Mutating a nanobody against a trigger factor domain protein

The target is a trigger factor C-terminal domain-containing protein from a marine sediment metagenome.

Target sequence: MTLIVNGEKIEDSIIQQEAERLRPSYEQAFKDMDPKEREAQLLDWSRENVIERVLINQEAKKNDDPIPEAPRARPESSCESSAH

Starting nanobody, numbered sequentially along the chain: QVQLVESGGGLVQAGDSLRLSCAASGRIFIVRFMGWFRQAPGKERERVASIFPSSGSTDYADSVKGRFTISRDNAKRTLYLQMNTLKPEDTAVYYCAAIDQDIDTYWGQGTQVTVSS

Co-folded model of the target and the binder:
């Protein structure tokens, strides 16, 4: 399923790329965890990282101030384009 | 930068309870993992309890299951370890640790827990 962050589409390949970037350090840190649970949490970890990176990059391109309590991305009802 | 500070340690008798606190201060960052570790004299540091904030999943060392409880407050800047039914073998320096989104690990300075019989 495609994730959309403020109108910006996130390809699954980007999430997988982040997971592979983290995997060596992640699996060393959590070597004793159940493998299925470990993989699921790595994917969650990677998804959250990508969402945050996209949000930060979007903010850096705008003058608008974000809500201070770091809200997660919100699905847009009609989200084909974002304002620049 | 990020600083973790433990508190709540001390000298207690077997059977007593203690609550450890770990306060995070400094730069805001996304915490993906937090945990309590301990090191007794002459032993390697071991994980005691851990939590993944995103899933809420917790895990405990077998030696403390049913006696210790890890938790975070609503502000999510303080981690707790409730230690009940303490035993002399729980004597150790207890460390708080946090791991951020890029697997950078932060450690506190530790707080001594001593359980006398």
């Amino acid at each position: 399923m495609t994730l959309i962050v403020n109108g910006e589409k996130i390809e699954d390949s980007i999430i997988q790329q982040e997971a592979e970037r983290l995997r060596p350090s992640y699996e060393q840190a959590f070597k004793d965890m159940d493998p299925k649970e470990r993989e699921a949490q790595l994917l969650d970890w990677s998804r959250e990282n990508v969402i945050e990176r996209v949000l930060i990059n979007q903010e850096a391109k705008k003058n608008d101030d974000p809500i201070p309590e770091a809200p997660r991305a919100r699905p847009e009802s009609s989200c084909e384009s974002s304002a620049h | 930068q990020v600083q973790l500070v433990e508190s709540g340690g001390g000298l207690v008798q077997a059977g007593d309870s203690l609550r450890l606190s770990c306060a995070a201060s400094g730069r805001i960052f996304i915490v993906r993992f937090m945990g309590w570790f301990r090191q007794a004299p002459g032993k390697e540091r071991e994980r005691v309890a851990s939590i993944f904030p995103s899933s809420g999943s917790t895990d405990y060392a077998d030696s403390v299951k049913g006696r210790f409880t890890i938790s975070r407050d609503n502000a999510k800047r303080t981690l707790y370890l409730q230690m009940n039914t303490l035993k002399p073998e729980d004597t150790a320096v207890y460390y708080c640790a946090a791991i951020d989104q890029d697997i950078d690990t932060y450690w506190g300075q530790g707080t001594q827990v001593t359980v006398s019989s």

Nothing was measured in a lab: a model predicted every structure and every outcome.

The first candidate carried I103Q in the nanobody's CDR3, where isoleucine rested against the target's L22, S25, Y26 and W45. By the model, it was less likely to bind than the start. No reliable pose emerged, perhaps because a polar amide suited this largely hydrophobic patch poorly.

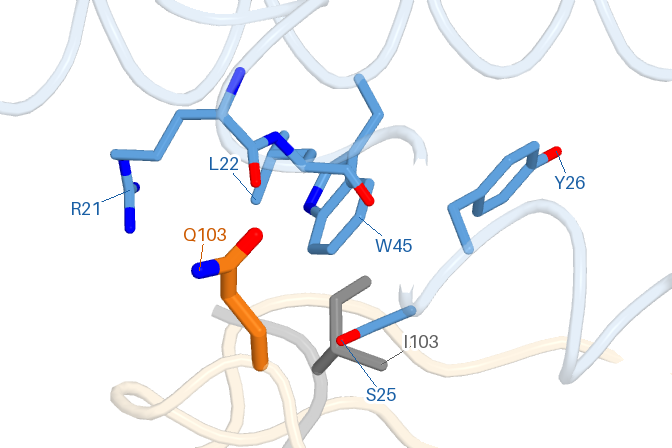
I103Q, with the old side chain in gray, the new in orange, and target residues including L22, Y26 and W45 in blue. The close-ups each come from a single predicted structure, whose polar contacts are dashed; the description keeps to bonds found in a majority of the models.

R32F, in CDR1, replaced an arginine that lay against the target's W45 and E48 and hydrogen-bonded to N49 and the E48 backbone. The model judged binding less likely and could not place the nanobody with confidence. Phenylalanine probably lacked the charge and hydrogen bonding that this acidic surface invited.

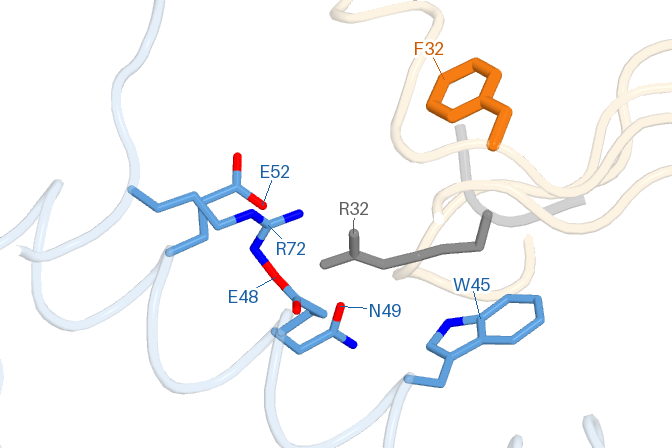
R32F laid onto the earlier pose, near target W45, E48, N49 and E52.

R32N with I103A shortened both that arginine and the isoleucine on the target's L22 and Y26 patch. Predicted binding became less likely, and the pose was uncertain. Either mutation could have left a gap.

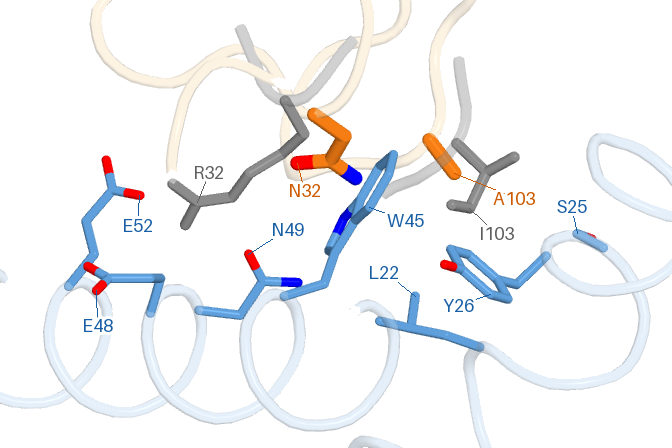
R32N and I103A laid onto the earlier pose, near target L22, Y26, W45 and E48.

F33L changed a CDR1 ring that touched the target's F30 and W45. The candidate was about as likely to bind, by the model, and was not kept. Leucine reached both residues, suggesting that a ring was dispensable here, although the nanobody's F52 lost target F30 and its I103 lost target L22.

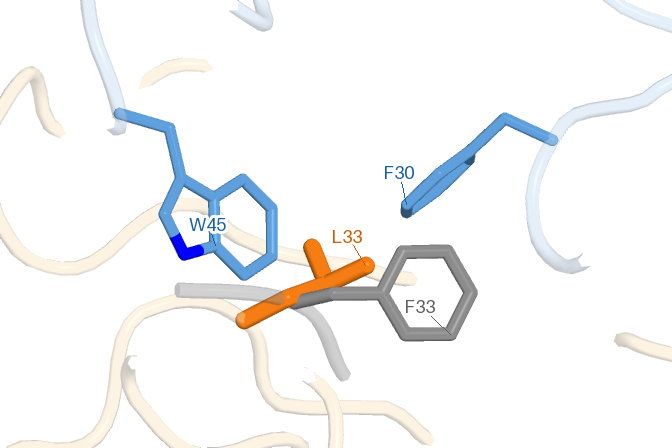
F33L beside target F30 and W45.

D100M replaced a CDR3 aspartate that only grazed the target's W45. The model rated this candidate more likely to bind, and it became the running best. The contacts did not explain why: methionine also just brushed W45, while the nanobody's I30, R32 and Q101 each lost an interaction. Shedding a negative charge near an acidic target may have helped.

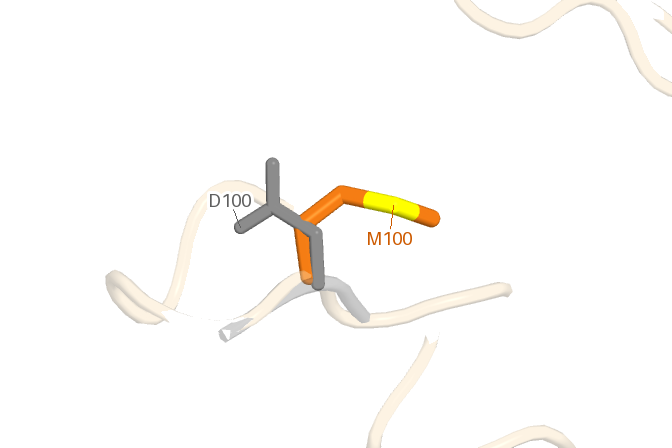
D100M, with no target residue close enough to draw.

On that background, F33S and I103V shrank the phenylalanine on the target's F30 and W45 and the isoleucine on its L22, S25, Y26 and W45. Binding was far more likely by the model, so both mutations joined D100M in the running best. S33 kept only W45, and V103 kept S25 and Y26. Elsewhere, the nanobody's framework R47 gained contact with target F30, and its S54 formed hydrogen bonds to target D44 and E48. Smaller side chains may have let the nanobody settle differently, but neither mutation could be credited alone.

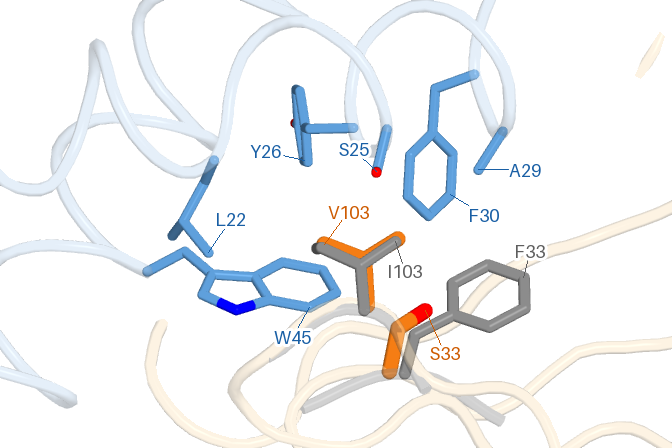
F33S and I103V among target L22, S25, Y26, F30 and W45.

The next candidate combined I30T in CDR1 with Q101P in CDR3. I30 hardly reached the target's E52, whereas the Q101 backbone hydrogen-bonded to its W45 and N49. Against the running best, the model found this pair far less likely to bind and gave no trustworthy pose. Proline may have disturbed those bonds, though the pairing left the cause open.

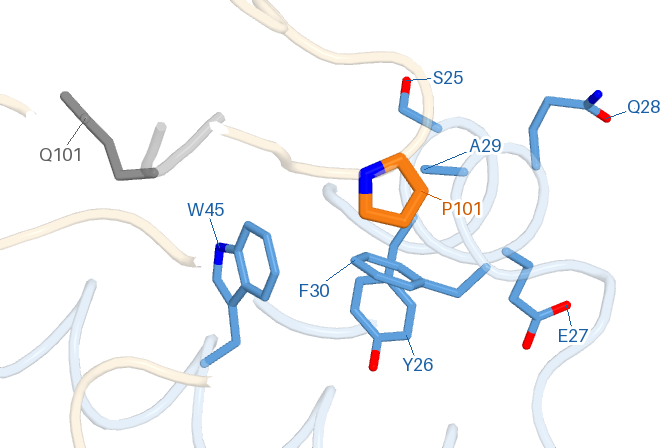
Q101P laid onto the earlier pose, near target Y26, F30 and W45.

F52Y added a hydroxyl to a CDR2 ring nestled among the target's F30, M33, Q41 and W45. The predicted chance of binding fell sharply, and no dependable pose remained. The site may have had neither room nor a partner for the hydroxyl.

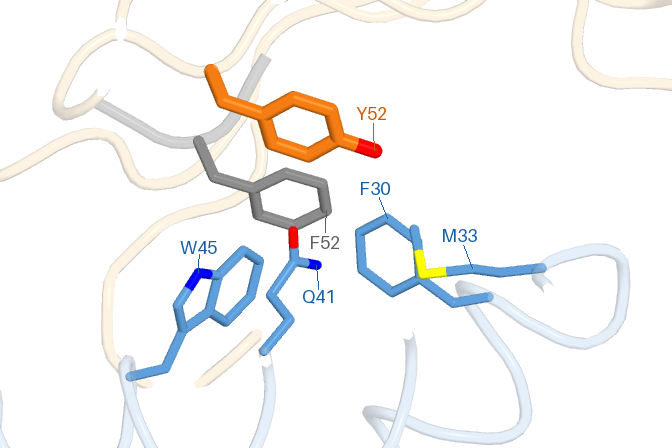
F52Y among target F30, M33, Q41 and W45.

S33Y and F52W enlarged both the serine against the target's W45 and the phenylalanine in that same cluster. This candidate was less likely to bind, according to the model. W52 retained all the old partners and Y33 added target F30, but the nanobody's R47 lost F30 and its D59 lost target M33. The added bulk plausibly displaced these neighbors.

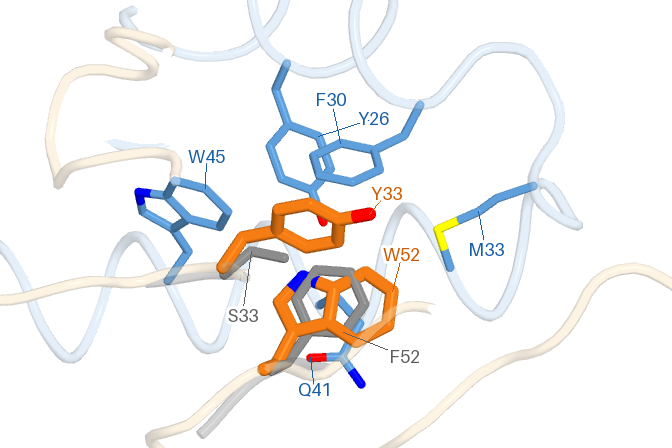
S33Y and F52W near target F30, M33, Q41 and W45.

M100D with Q101P restored the aspartate at a position skimming the target's W45 and altered the backbone bonded to its W45 and N49. The model considered binding far less likely, leaving the placement unresolved. Both the returning charge and the proline were possible causes.

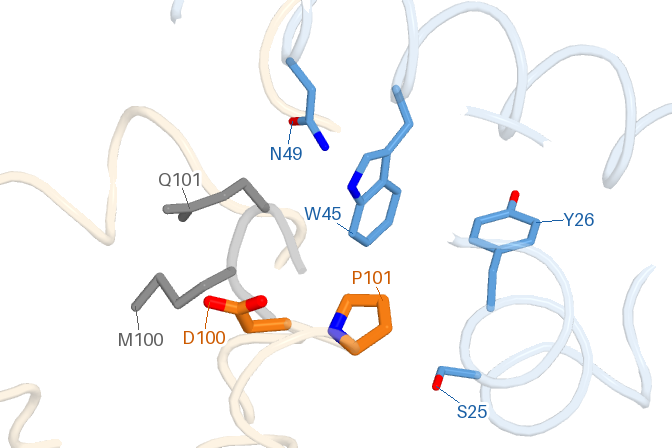
M100D and Q101P laid onto the earlier pose, near target W45 and N49.

Another candidate paired F52Y with Q101P, changing the ring beside the target's F30 and M33 and the backbone link to its W45 and N49. It came out far less likely to bind in the model, without a convincing pose. F52Y had done as much alone, so this said little about proline.

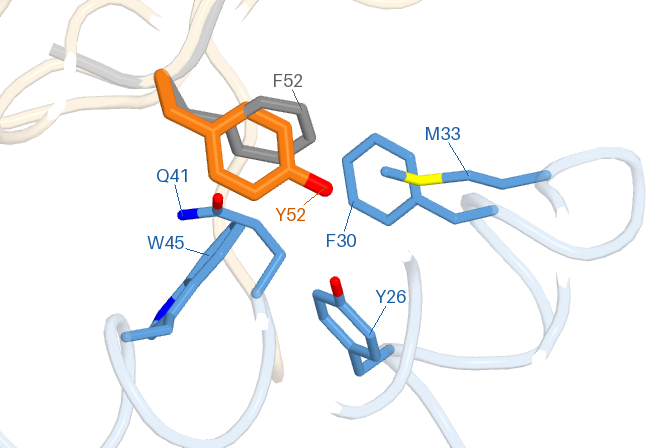
F52Y laid onto the earlier pose, near target F30, M33, Q41 and W45.

Q101P was then made by itself, at the residue whose backbone bonded to the target's W45 and N49. By the model, it was far less likely to bind. Proline touched the target's L22 and W45, but both hydrogen bonds were gone. Its ring restricts the backbone and removes the amide hydrogen, which probably spoiled the loop's fit and could account for the earlier proline pairs.

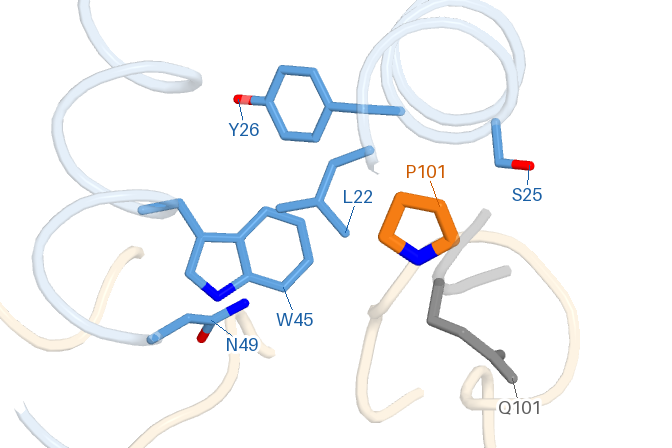
Q101P near target L22, W45 and N49.

I30T with F52Y altered the isoleucine at the fringe of the target's E52 and the ring against its F30, M33, Q41 and W45. Modelled binding was much less likely, with no settled pose. The tyrosine could explain this, leaving threonine's effect unknown.

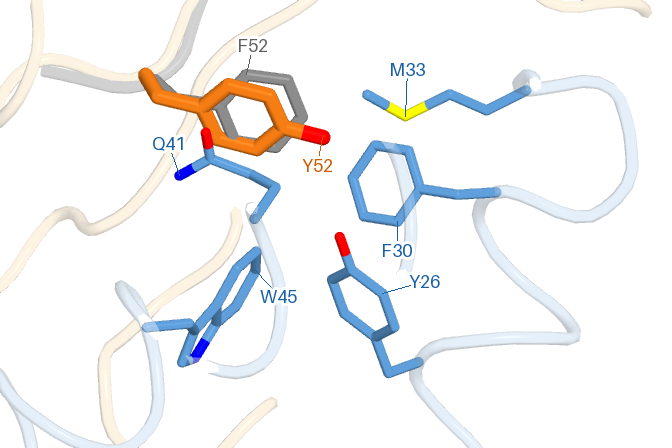
F52Y laid onto the earlier pose, beside target Y26, F30, M33, Q41 and W45.

F52Y and S55T changed that ring together with a CDR2 serine hydrogen-bonded to the target's Q41. The model made binding far less likely and offered no firm placement. Any effect of threonine's extra methyl group was probably masked by the tyrosine.

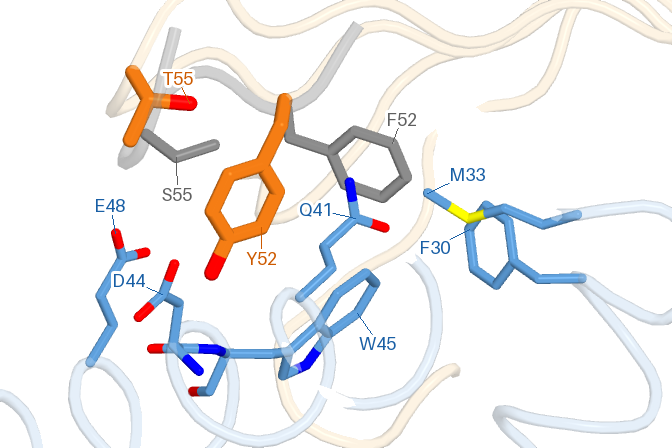
F52Y and S55T near target F30, M33, Q41 and W45.

F52T put a small polar residue in place of the ring among the target's F30, M33, Q41 and W45. The candidate was predicted to be far less likely to bind, and its pose was unreliable. Threonine presumably could not fill the space. Taken with tyrosine, this suggested a site closely matched to phenylalanine.

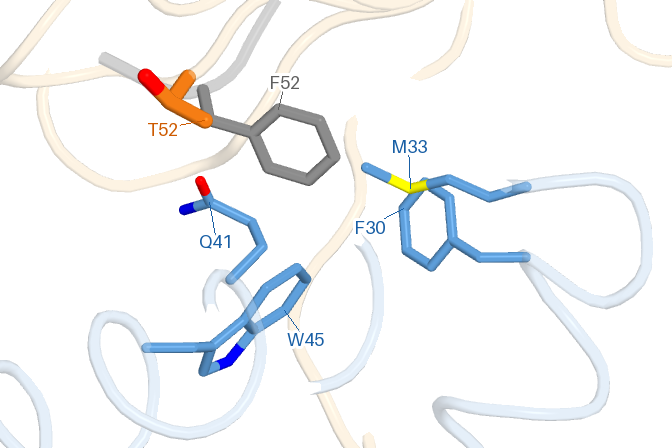
F52T laid onto the earlier pose, near target F30, M33, Q41 and W45.

R32M replaced an arginine that, in the running best, lay along the target's W45 and E48, hydrogen-bonded to N49 and formed a salt bridge with E52. Binding became far less likely by the model, which found no credible pose. Methionine is long and flexible but, like the phenylalanine and asparagine tried here, uncharged, pointing to a need for arginine's positive, hydrogen-bonding tip.

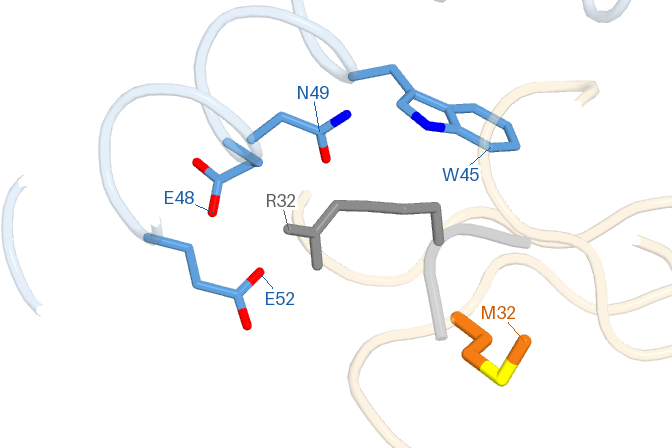
R32M laid onto the earlier pose, near target W45, E48, N49 and E52.

Q101G removed the side chain from the residue linked through its backbone to the target's W45 and N49. The model's likelihood of binding was essentially unchanged, and the running best stayed in place. Glycine preserved both bonds, and the nanobody's R32 regained its bond to the target's E48 backbone. Set beside proline, this implied that the backbone mattered more than the side chain.

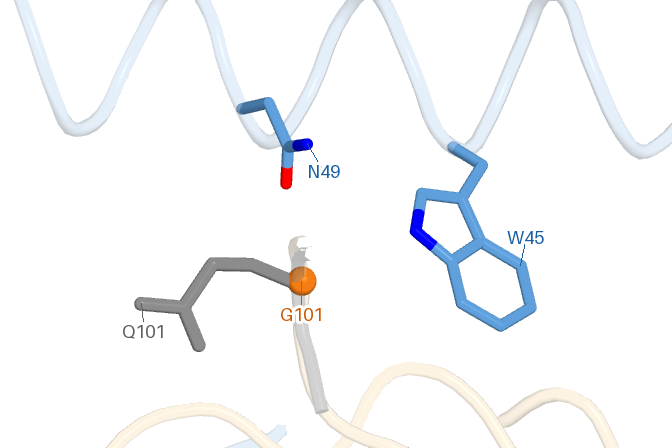
Q101G beside target W45 and N49.

S33V swapped the serine touching the target's W45 for a branched hydrophobic residue. This candidate was far less likely to bind, by the model. Valine reached target F30 as well as W45, but CDR2 paid for it: F52 lost target W45, and S54 and S55 lost their hydrogen bonds to target E48 and Q41, respectively. Since the larger leucine and phenylalanine had been accommodated in the starting background, branching close to the backbone may have mattered more than size.

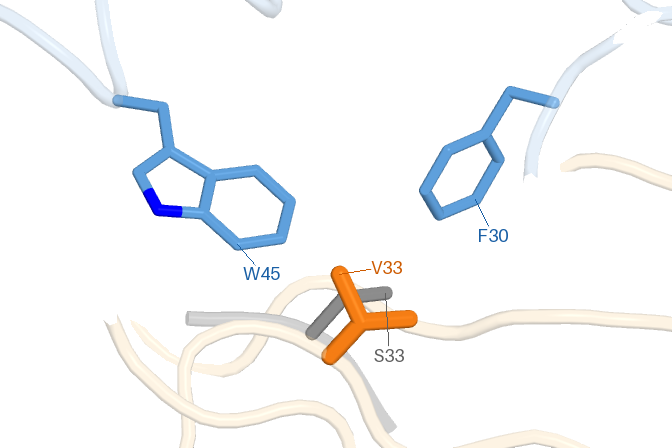
S33V beside target F30 and W45.

S54T and S55G changed two CDR2 serines, the first hydrogen-bonded to the target's D44 and E48 and the second to its Q41. The model rated the pair far less likely to bind and could not settle on a pose. Glycine removed a hydroxyl and threonine may have crowded the other, but their effects were not separated.

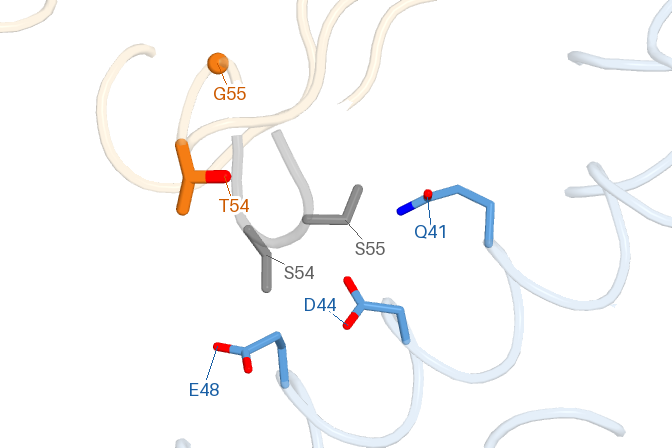
S54T and S55G laid onto the earlier pose, near target Q41, D44 and E48.

The best design overall carried F33S, D100M and I103V. By the model, it was far more likely to bind than the start, and its interface was predicted with confidence.

Final sequence: QVQLVESGGGLVQAGDSLRLSCAASGRIFIVRSMGWFRQAPGKERERVASIFPSSGSTDYADSVKGRFTISRDNAKRTLYLQMNTLKPEDTAVYYCAAIMQDVDTYWGQGTQVTVSS

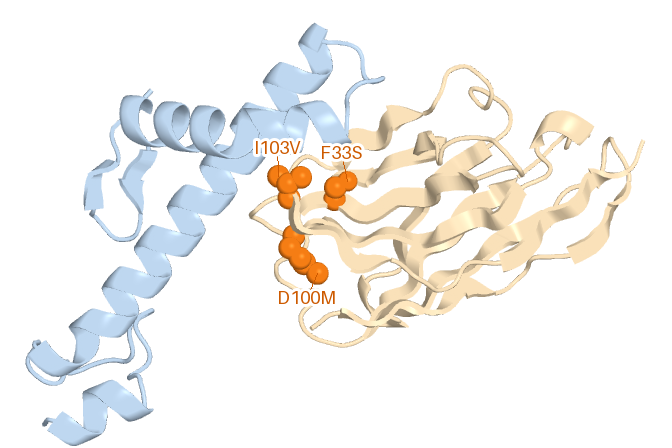
The final complex, with the target in pale blue, the nanobody in pale orange and the mutated side chains as orange spheres.

The predictions favored a binder that covered the target's F30 and W45 with hydrophobic side chains and met the nearby acidic and amide residues with polar partners. On the nanobody, that meant phenylalanine at 52, alongside I99, which was never varied. It also meant arginine at 32 for the target's E48, N49 and E52, serines at 54 and 55 for its D44, E48 and Q41, and a backbone at 101 able to bond to its W45 and N49. Salt bridges from the nanobody's R47 to target D32 and from its D102 to target R21 were present but untested.

The model also preferred methionine to aspartate at nanobody position 100, and a small serine at 33 together with a compact hydrophobic valine at 103. It disfavored proline at 101, tyrosine or threonine at 52, uncharged replacements at 32, glutamine at 103 and valine at 33. An extra hydrophobic contact was a poor trade in these predictions when it cost the surrounding hydrogen bonds.